Side-chain swaps in a minibinder against an AsnC/Lrp domain protein

The target is the transcription regulator AsnC/Lrp ligand binding domain-containing protein from Rhizobium meliloti.

Target sequence: MQAAHLVARFESGKTCDQIAPRVKAIPFVTRIDSLAGEIDLLVSVDADSIDSVEDVRRQVASVPGIATVTTALVLRRHL

Starting binder sequence: MSKEEENREIFDKLVKFSAKVNGISEEEAAKSIAMVLPEVISVIDNRIKIKEILFRSSSGKLLAILVVELFETGEHVVRILQ

The predicted pose of the binder on its target:
């Protein structure tokens, strides 16, 4: 089991309402937060492997309107 | 789980992730990550919100910058910048 957060930024003029429904459909996604500031969308993933985490990133990156996706791999949970 | 067991799990995760993302063997990734693991563990233990850690090969060549962040969930995460 491997948790991760995908840190996404949108292309200019795109909104969370346009994009979040498409991301919600991707397997292993457990939470989607719209953020203010530099990051537009934070996608929480609980996958069965690191390979599956990367597969989720590729699927998110393929959603029209997403400019970049970076994986923040969870090393340790404190809560 | 003991601290040693946690550190081994962190090491394994970094090795597997780096190997996958960089398209290198786990053996090659492990050699490079072992050099920076003590600093990664120190940042995680100190709960630093943002810290850049230089990821170097055994020859000293800069391979990546690891960014360790603390999210509101209380998790420590690493991004690899290439």
């Amino acid at each position: 089991m491997q948790a991760a957060h995908l840190v996404a930024r949108f292309e200019s003029g795109k909104t969370c309402d346009q994009i979040a429904p498409r991301v919600k459909a991707i397997p292993f996604v457990t939470r989607i937060d719209s953020l203010a500031g530099e990051i537009d969308l934070l996608v929480s993933v609980d996958a069965d492997s690191i390979d599956s985490v990367e597969d989720v990133r590729r699927q998110v990156a393929s959603v029209p309107g997403i400019a970049t996706v970076t994986t923040a791999l969870v090393l340790r949970r404190h809560l | 789980m003991s601290k040693e067991e946690e550190n081994r799990e962190i090491f394994d995760k970094l090795v597997k992730f780096s190997a996958k993302v960089n398209g290198i063997s786990e053996e090659e990734a492990a050699k490079s990550i072992a050099m920076v693991l003590p600093e990664v563990i120190s940042v995680i233990d100190n709960r630093i919100k943002i810290k850049e850690i230089l990821f170097r090969s055994s020859s000293g060549k800069l391979l990546a910058i690891l960014v360790v962040e603390l999210f509101e969930t209380g998790e420590h995460v690493v991004r690899i910048l290439q």

The structures and binding effects described here, however plausible, are all computed rather than measured.

1. This variant puts arginine in place of the binder's Glu6 and alanine in place of Arg79. Judged against the starting design, its predicted hold on the target is looser. The swaps sit in the first helix and third strand, respectively, but neither design can be placed reliably on the target, so contacts offer no explanation.

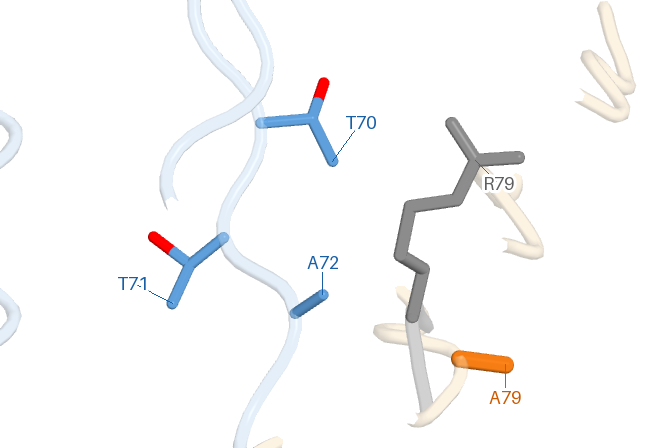
Alanine (new, orange) in place of binder Arg79 (old, gray), with target Thr70, Thr71 and Ala72 in blue. These views use one predicted model apiece and draw its polar contacts as dashes; the text goes by what most predictions agree on, which may be fewer bonds.

2. If the starting binder takes lysine in place of Glu6 and aspartate in place of Arg79, it is expected to bind less strongly. Both swaps reverse a charge, but with the binding geometry still uncertain, neither can be tied to a contact.

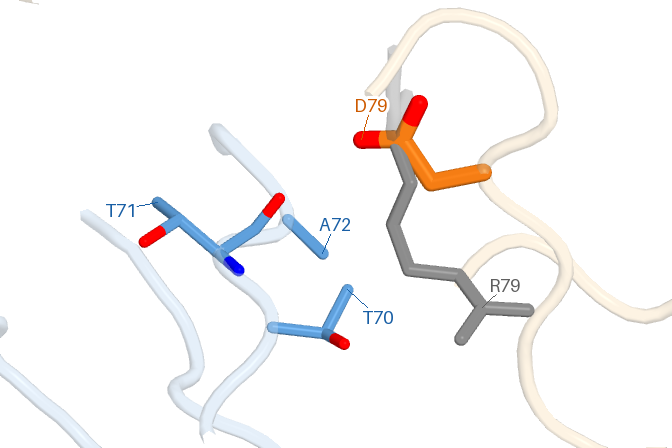
Aspartate in place of binder Arg79, with target Thr70, Thr71 and Ala72.

3. With methionine in place of the binder's first-helix Lys16 and asparagine in place of Arg79, modelled affinity comes out behind that of the start. Two positive charges disappear, and there is again no dependable interface to interpret.

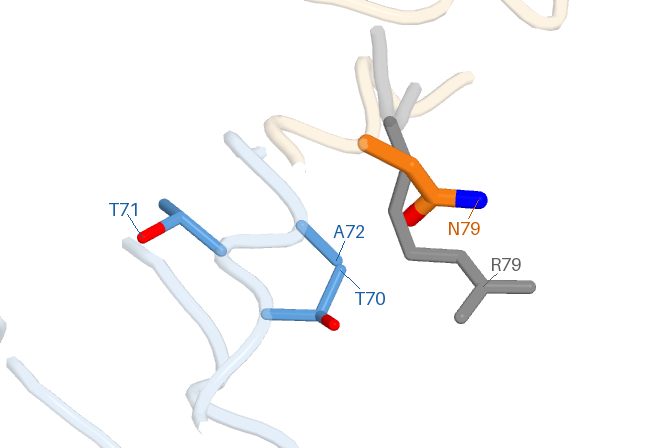
Asparagine in place of binder Arg79, with target Thr70, Thr71 and Ala72.

4. Introducing proline in place of His76 and isoleucine in place of Arg79, both in the binder's third strand, lowers predicted binding relative to the start. No clear binding mode emerges. Proline lacks the backbone NH used in strand pairing, which may count against it.

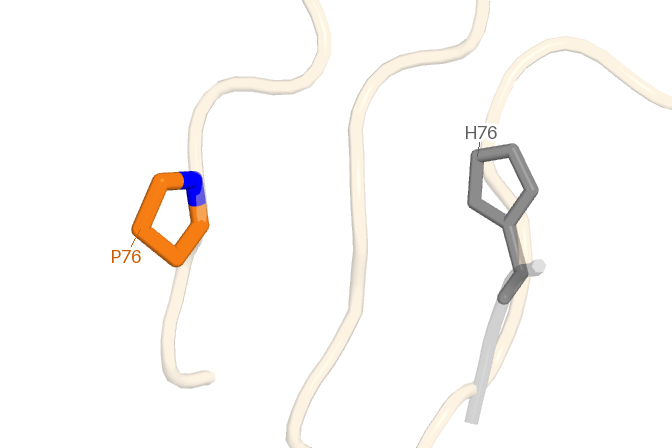
Proline in place of binder His76, with the old binder laid onto the new pose and no target residue near enough to draw.

5. Tryptophan in place of Phe71, with isoleucine in place of Arg79, renders the starting binder far more potent in predicted binding. The complex now has a well-defined arrangement, with binder Ile79 against target Ala72, a small nonpolar side chain that plausibly suits isoleucine better than arginine. Binder Trp71, in the second strand, makes no consistent target contact. Neither swap is tested alone, and Ile79 is not enough alongside Pro76, so the credit goes to the pair. Both carry forward in the best design so far.

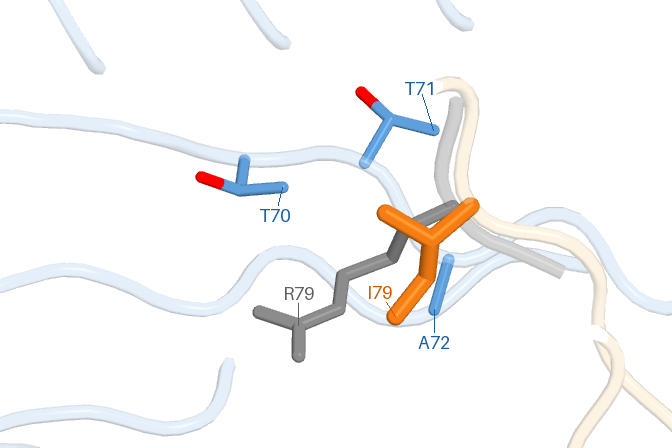
Isoleucine in place of binder Arg79, with target Thr70, Thr71 and Ala72.

6. Next come tyrosine in place of the binder's Lys13 and phenylalanine in place of Ile44. Compared with the best design so far, the modelled grip is much looser. Lys13, in the first helix, lies against target Gln2 and Ile50, while Ile44, in the second, meets target Leu75 and Arg76. Aromatic rings may fit these sites poorly, though the variant's placement is too uncertain to tell.

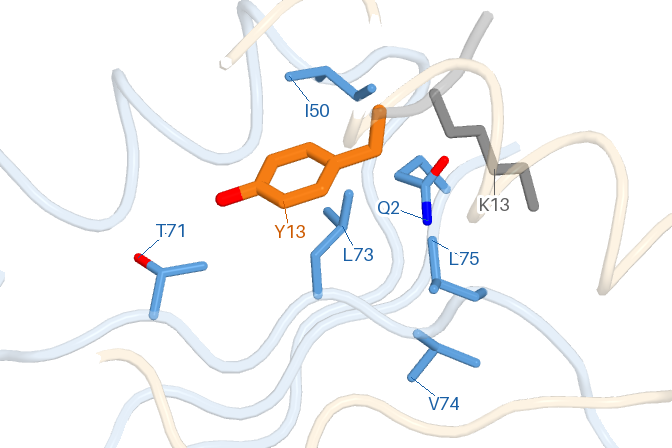
Tyrosine in place of binder Lys13, overlaid on the earlier pose, with target Gln2, Ile50 and Leu75.

7. Given asparagine in place of Lys13 and glutamate in place of His76, the binder is predicted to bind much less strongly than the best design so far. Its His76 makes backbone hydrogen bonds with target Leu75 and Arg76, and both touches and hydrogen-bonds to target His78. The variant has no reliable orientation. Losing the ring, or lysine's long reach toward target Ile50, could be responsible.

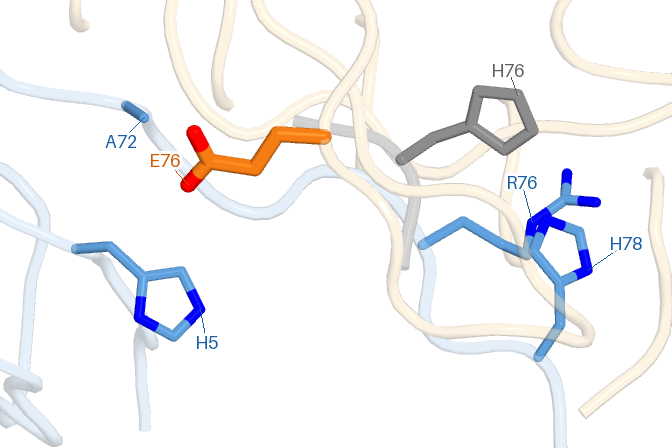
Glutamate in place of binder His76, overlaid on the earlier pose, with target Arg76 and His78.

8. With proline in place of the binder's Glu6 and leucine in place of Ile44, computed affinity falls far behind the best design so far. Glu6 forms a salt bridge with target Arg76; proline removes that charge and may disturb the helix. Leucine changes the branching beside target Leu75 and Arg76. Either could matter, but the new contacts are unresolved.

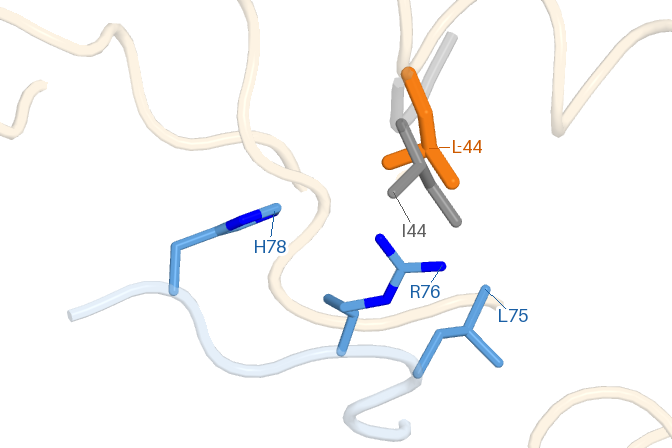
Leucine in place of binder Ile44, overlaid on the earlier pose, with target Leu75, Arg76 and His78.

9. Introducing arginine in place of the binder's Lys3 and histidine in place of Lys13 is expected to lower binding sharply from the best design so far. Lys3, early in the first helix, sits near the like-charged target Arg76, and arginine keeps that charge. Histidine may not reproduce lysine's packing against target Gln2 and Ile50, although no trustworthy complex is available to check.

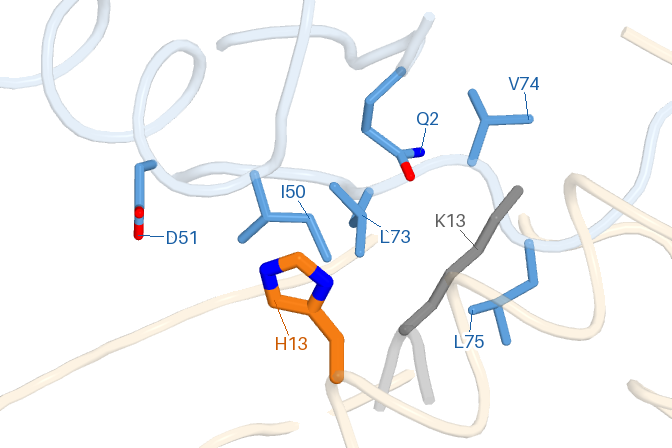
Histidine in place of binder Lys13, overlaid on the earlier pose, with target Gln2, Ile50 and Asp51.

10. Methionine in place of both Leu14 and His76 leaves the binder far less potent in predicted binding than the best design so far. In the first helix, Met14 still touches target Leu75. Binder Met76 keeps the backbone bonds and the packing against target His78, and binder Leu70 gains contact with target His5. The hydrogen bond to target His78 disappears, however. That is a plausible cost, though a poorer fit at position 14 could contribute.

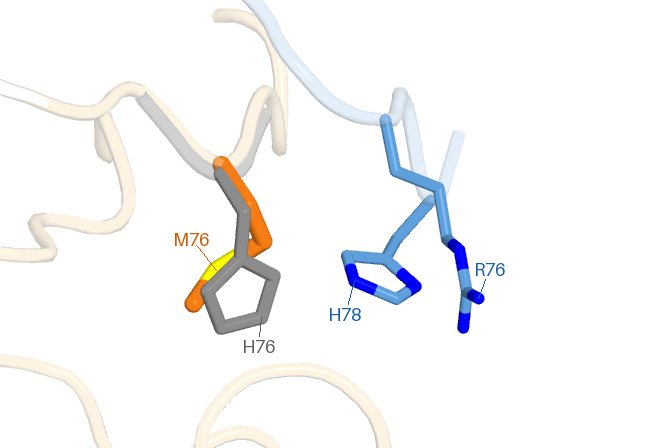
Methionine in place of binder His76, with target Arg76 and His78.

11. This variant has asparagine in place of the binder's Arg47 and leucine in place of Val78. Against the best design so far, its predicted hold is much weaker. Arg47 reaches from a loop to target His78, while third-strand Val78 pairs with the backbone of target Leu73 and nestles against Leu73 and Leu75. The new geometry is uncertain, but asparagine's shorter reach or leucine's extra bulk might explain the loss.

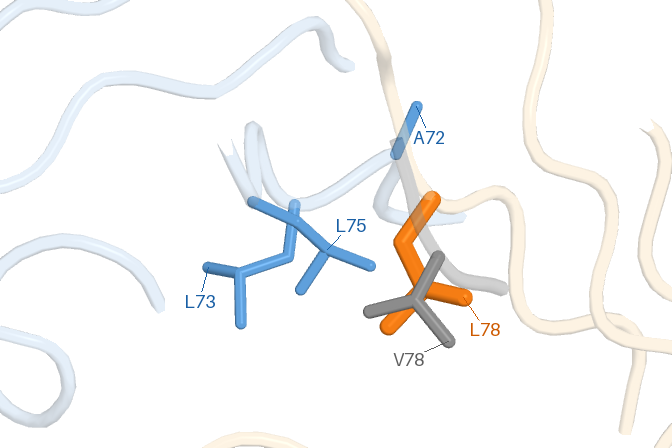
Leucine in place of binder Val78, with target Ala72, Leu73 and Leu75.

12. If the binder takes valine in place of Ile44 and isoleucine in place of Glu75, it is expected to bind far less strongly than the best design so far. Its third-strand Glu75 hydrogen-bonds to target His5, lies against target Val74 and Arg77, and forms a salt bridge with that arginine. Isoleucine's side chain cannot supply those polar interactions, and valine offers less surface to target Leu75. Both may contribute to the loss of a defined binding mode.

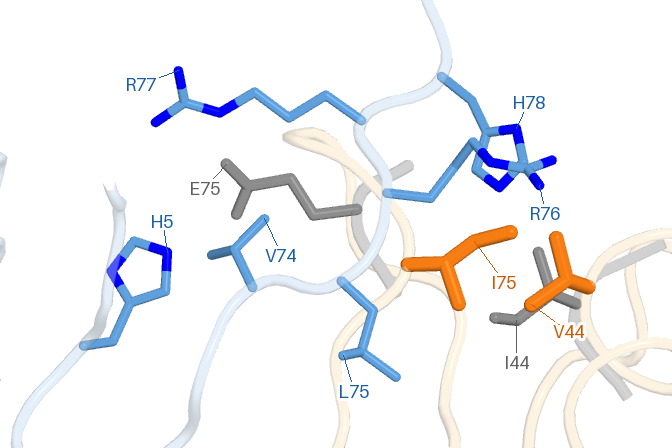
Isoleucine in place of binder Glu75 and valine in place of Ile44, overlaid on the earlier pose, with target His5, Val74, Leu75, Arg76 and Arg77.

13. With glycine in place of the binder's Lys3 and isoleucine in place of second-helix Val40, modelled affinity trails the best design so far by a wide margin. Gly3 removes the like-charge encounter with target Arg76, and Ile40, like valine, only grazes target Leu75. Binder Ile10 gains contact with that leucine, while binder Lys13 loses target Ile50. These mixed changes hardly explain so large a drop; glycine may destabilize the helix.

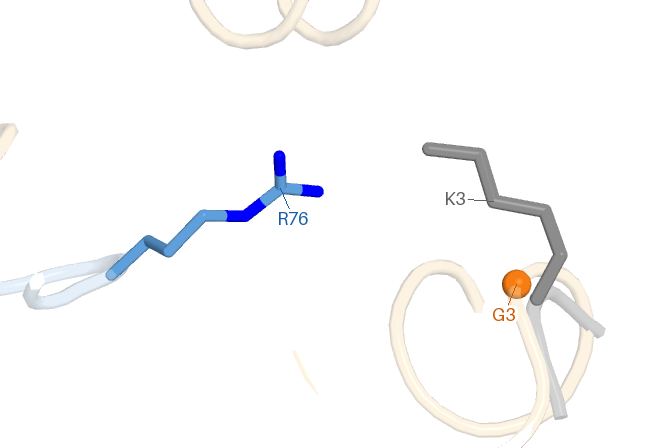
Glycine in place of binder Lys3, with target Arg76.

14. Introducing glutamate in place of the binder's Lys3 and aspartate in place of Pro38 greatly lowers predicted binding relative to the best design so far. Glutamate could in principle attract target Arg76, and Pro38, in the second helix, has no persistent target contact to lose. Yet the variant cannot be positioned with confidence, and the contacts do not say why.

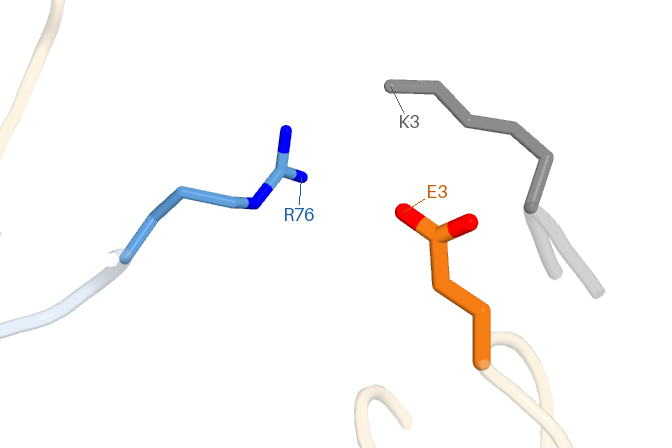
Glutamate in place of binder Lys3, overlaid on the earlier pose, with target Arg76.

15. Leucine in place of Asn22, with serine in place of Glu69, makes the binder far more potent in predicted binding than the best design so far. Position 22, in the first helix, has no steady target contact before or after, and second-strand Ser69 gives up glutamate's glancing touch on target His78. Elsewhere, binder Trp71 now rests against target His5, Leu42 and Ala72, while binder Val78 loses its packing against target Leu73. The pair may act indirectly, letting the broad indole ring settle onto that largely nonpolar patch. Both swaps carry forward.

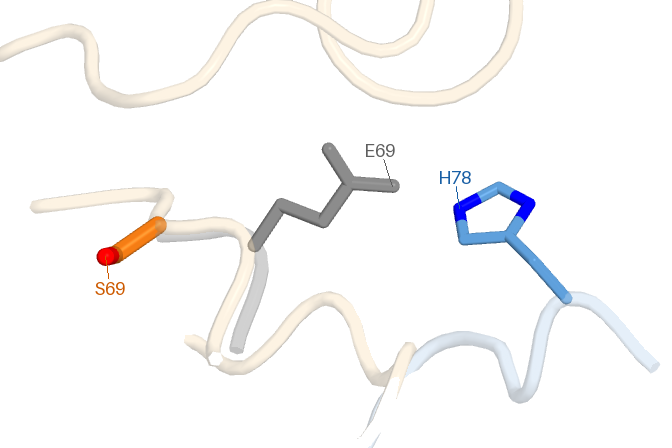
Serine in place of binder Glu69, with target His78.

16. Here the swaps are asparagine in place of the binder's Leu14 and lysine in place of Arg47. Judged against the updated best design so far, the computed hold is far looser. A polar amide is probably a poor substitute for leucine against target Leu75, and lysine lacks the flat guanidinium group that may suit target His78. Without a dependable pose, both remain inferences.

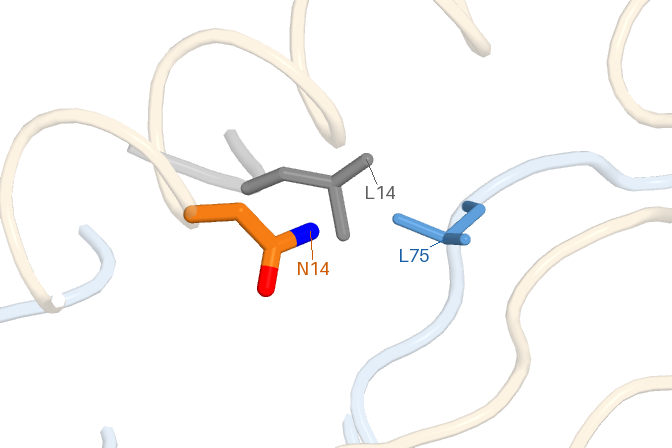
Asparagine in place of binder Leu14, overlaid on the earlier pose, with target Leu75.

17. With methionine in place of Val77 and isoleucine in place of Val78, the binder is predicted to bind much less strongly than the best design so far. Met77 keeps valine's contacts with target Ala72, Leu73 and Val74 and adds His5. Binder Ile78 retains the backbone bond to target Leu73 and the contact with Leu75, and adds packing against Leu73. The extra contacts do not explain the loss; perhaps larger side chains strain the paired strands.

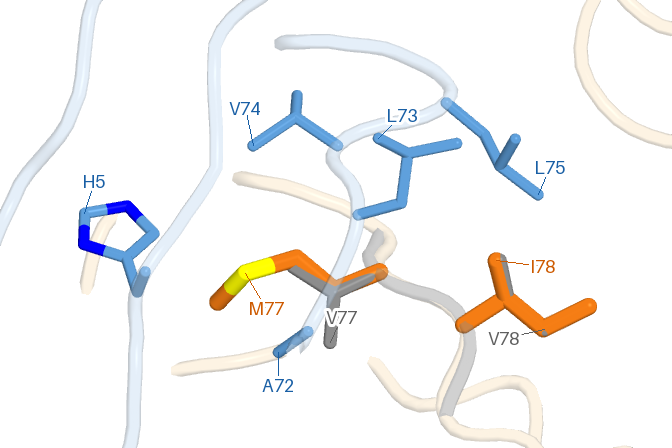
Methionine in place of binder Val77 and isoleucine in place of Val78, with target His5, Ala72, Leu73, Val74 and Leu75.

The best design overall is variant 15, which carries Leu22, Ser69, Trp71 and Ile79. It has a confidently modelled interface and is predicted to bind far better than the start.

Final binder sequence: MSKEEENREIFDKLVKFSAKVLGISEEEAAKSIAMVLPEVISVIDNRIKIKEILFRSSSGKLLAILVVSLWETGEHVVIILQ

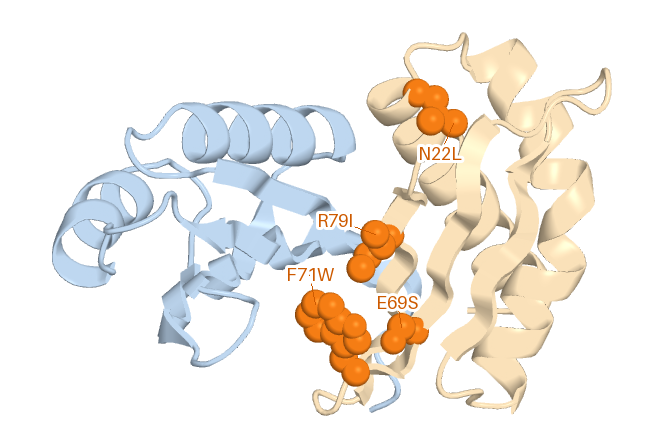
The whole final complex, with the target pale blue, the binder pale orange and side chains that differ from the start as orange spheres.

The predictions favor a binder whose third strand pairs with the target, using the backbones of Gly74, His76 and Val78 to bond with target Leu73, Leu75, Arg76 and His78. Along that binder strand, they favor glutamate at 75 for target His5 and Arg77, a hydrogen-bonding histidine at 76 for target His78, compact valines at 77 and 78, and nonpolar isoleucine at 79 for target Ala72. Beside it, binder Trp71 covers target His5, Leu42 and Ala72 when Leu22 and Ser69 are present.

The rest of the modelled interface needs aliphatic side chains at binder 14 and 44 against target Leu75, and arginine at 47 against target His78. Binder Lys13, Lys16 and Phe17 gather around target Ile50, while binder Glu6 and Lys20 form salt bridges with target Arg76 and Asp51, respectively.

Because every swap comes paired with another, the individual cautions are tentative. The predictions disfavor proline or glycine early in the binder's first helix, replacing its Lys13, Ile44 or Arg47, giving up the polar contacts at 75 and 76, and enlarging the two strand valines, even when that adds contacts.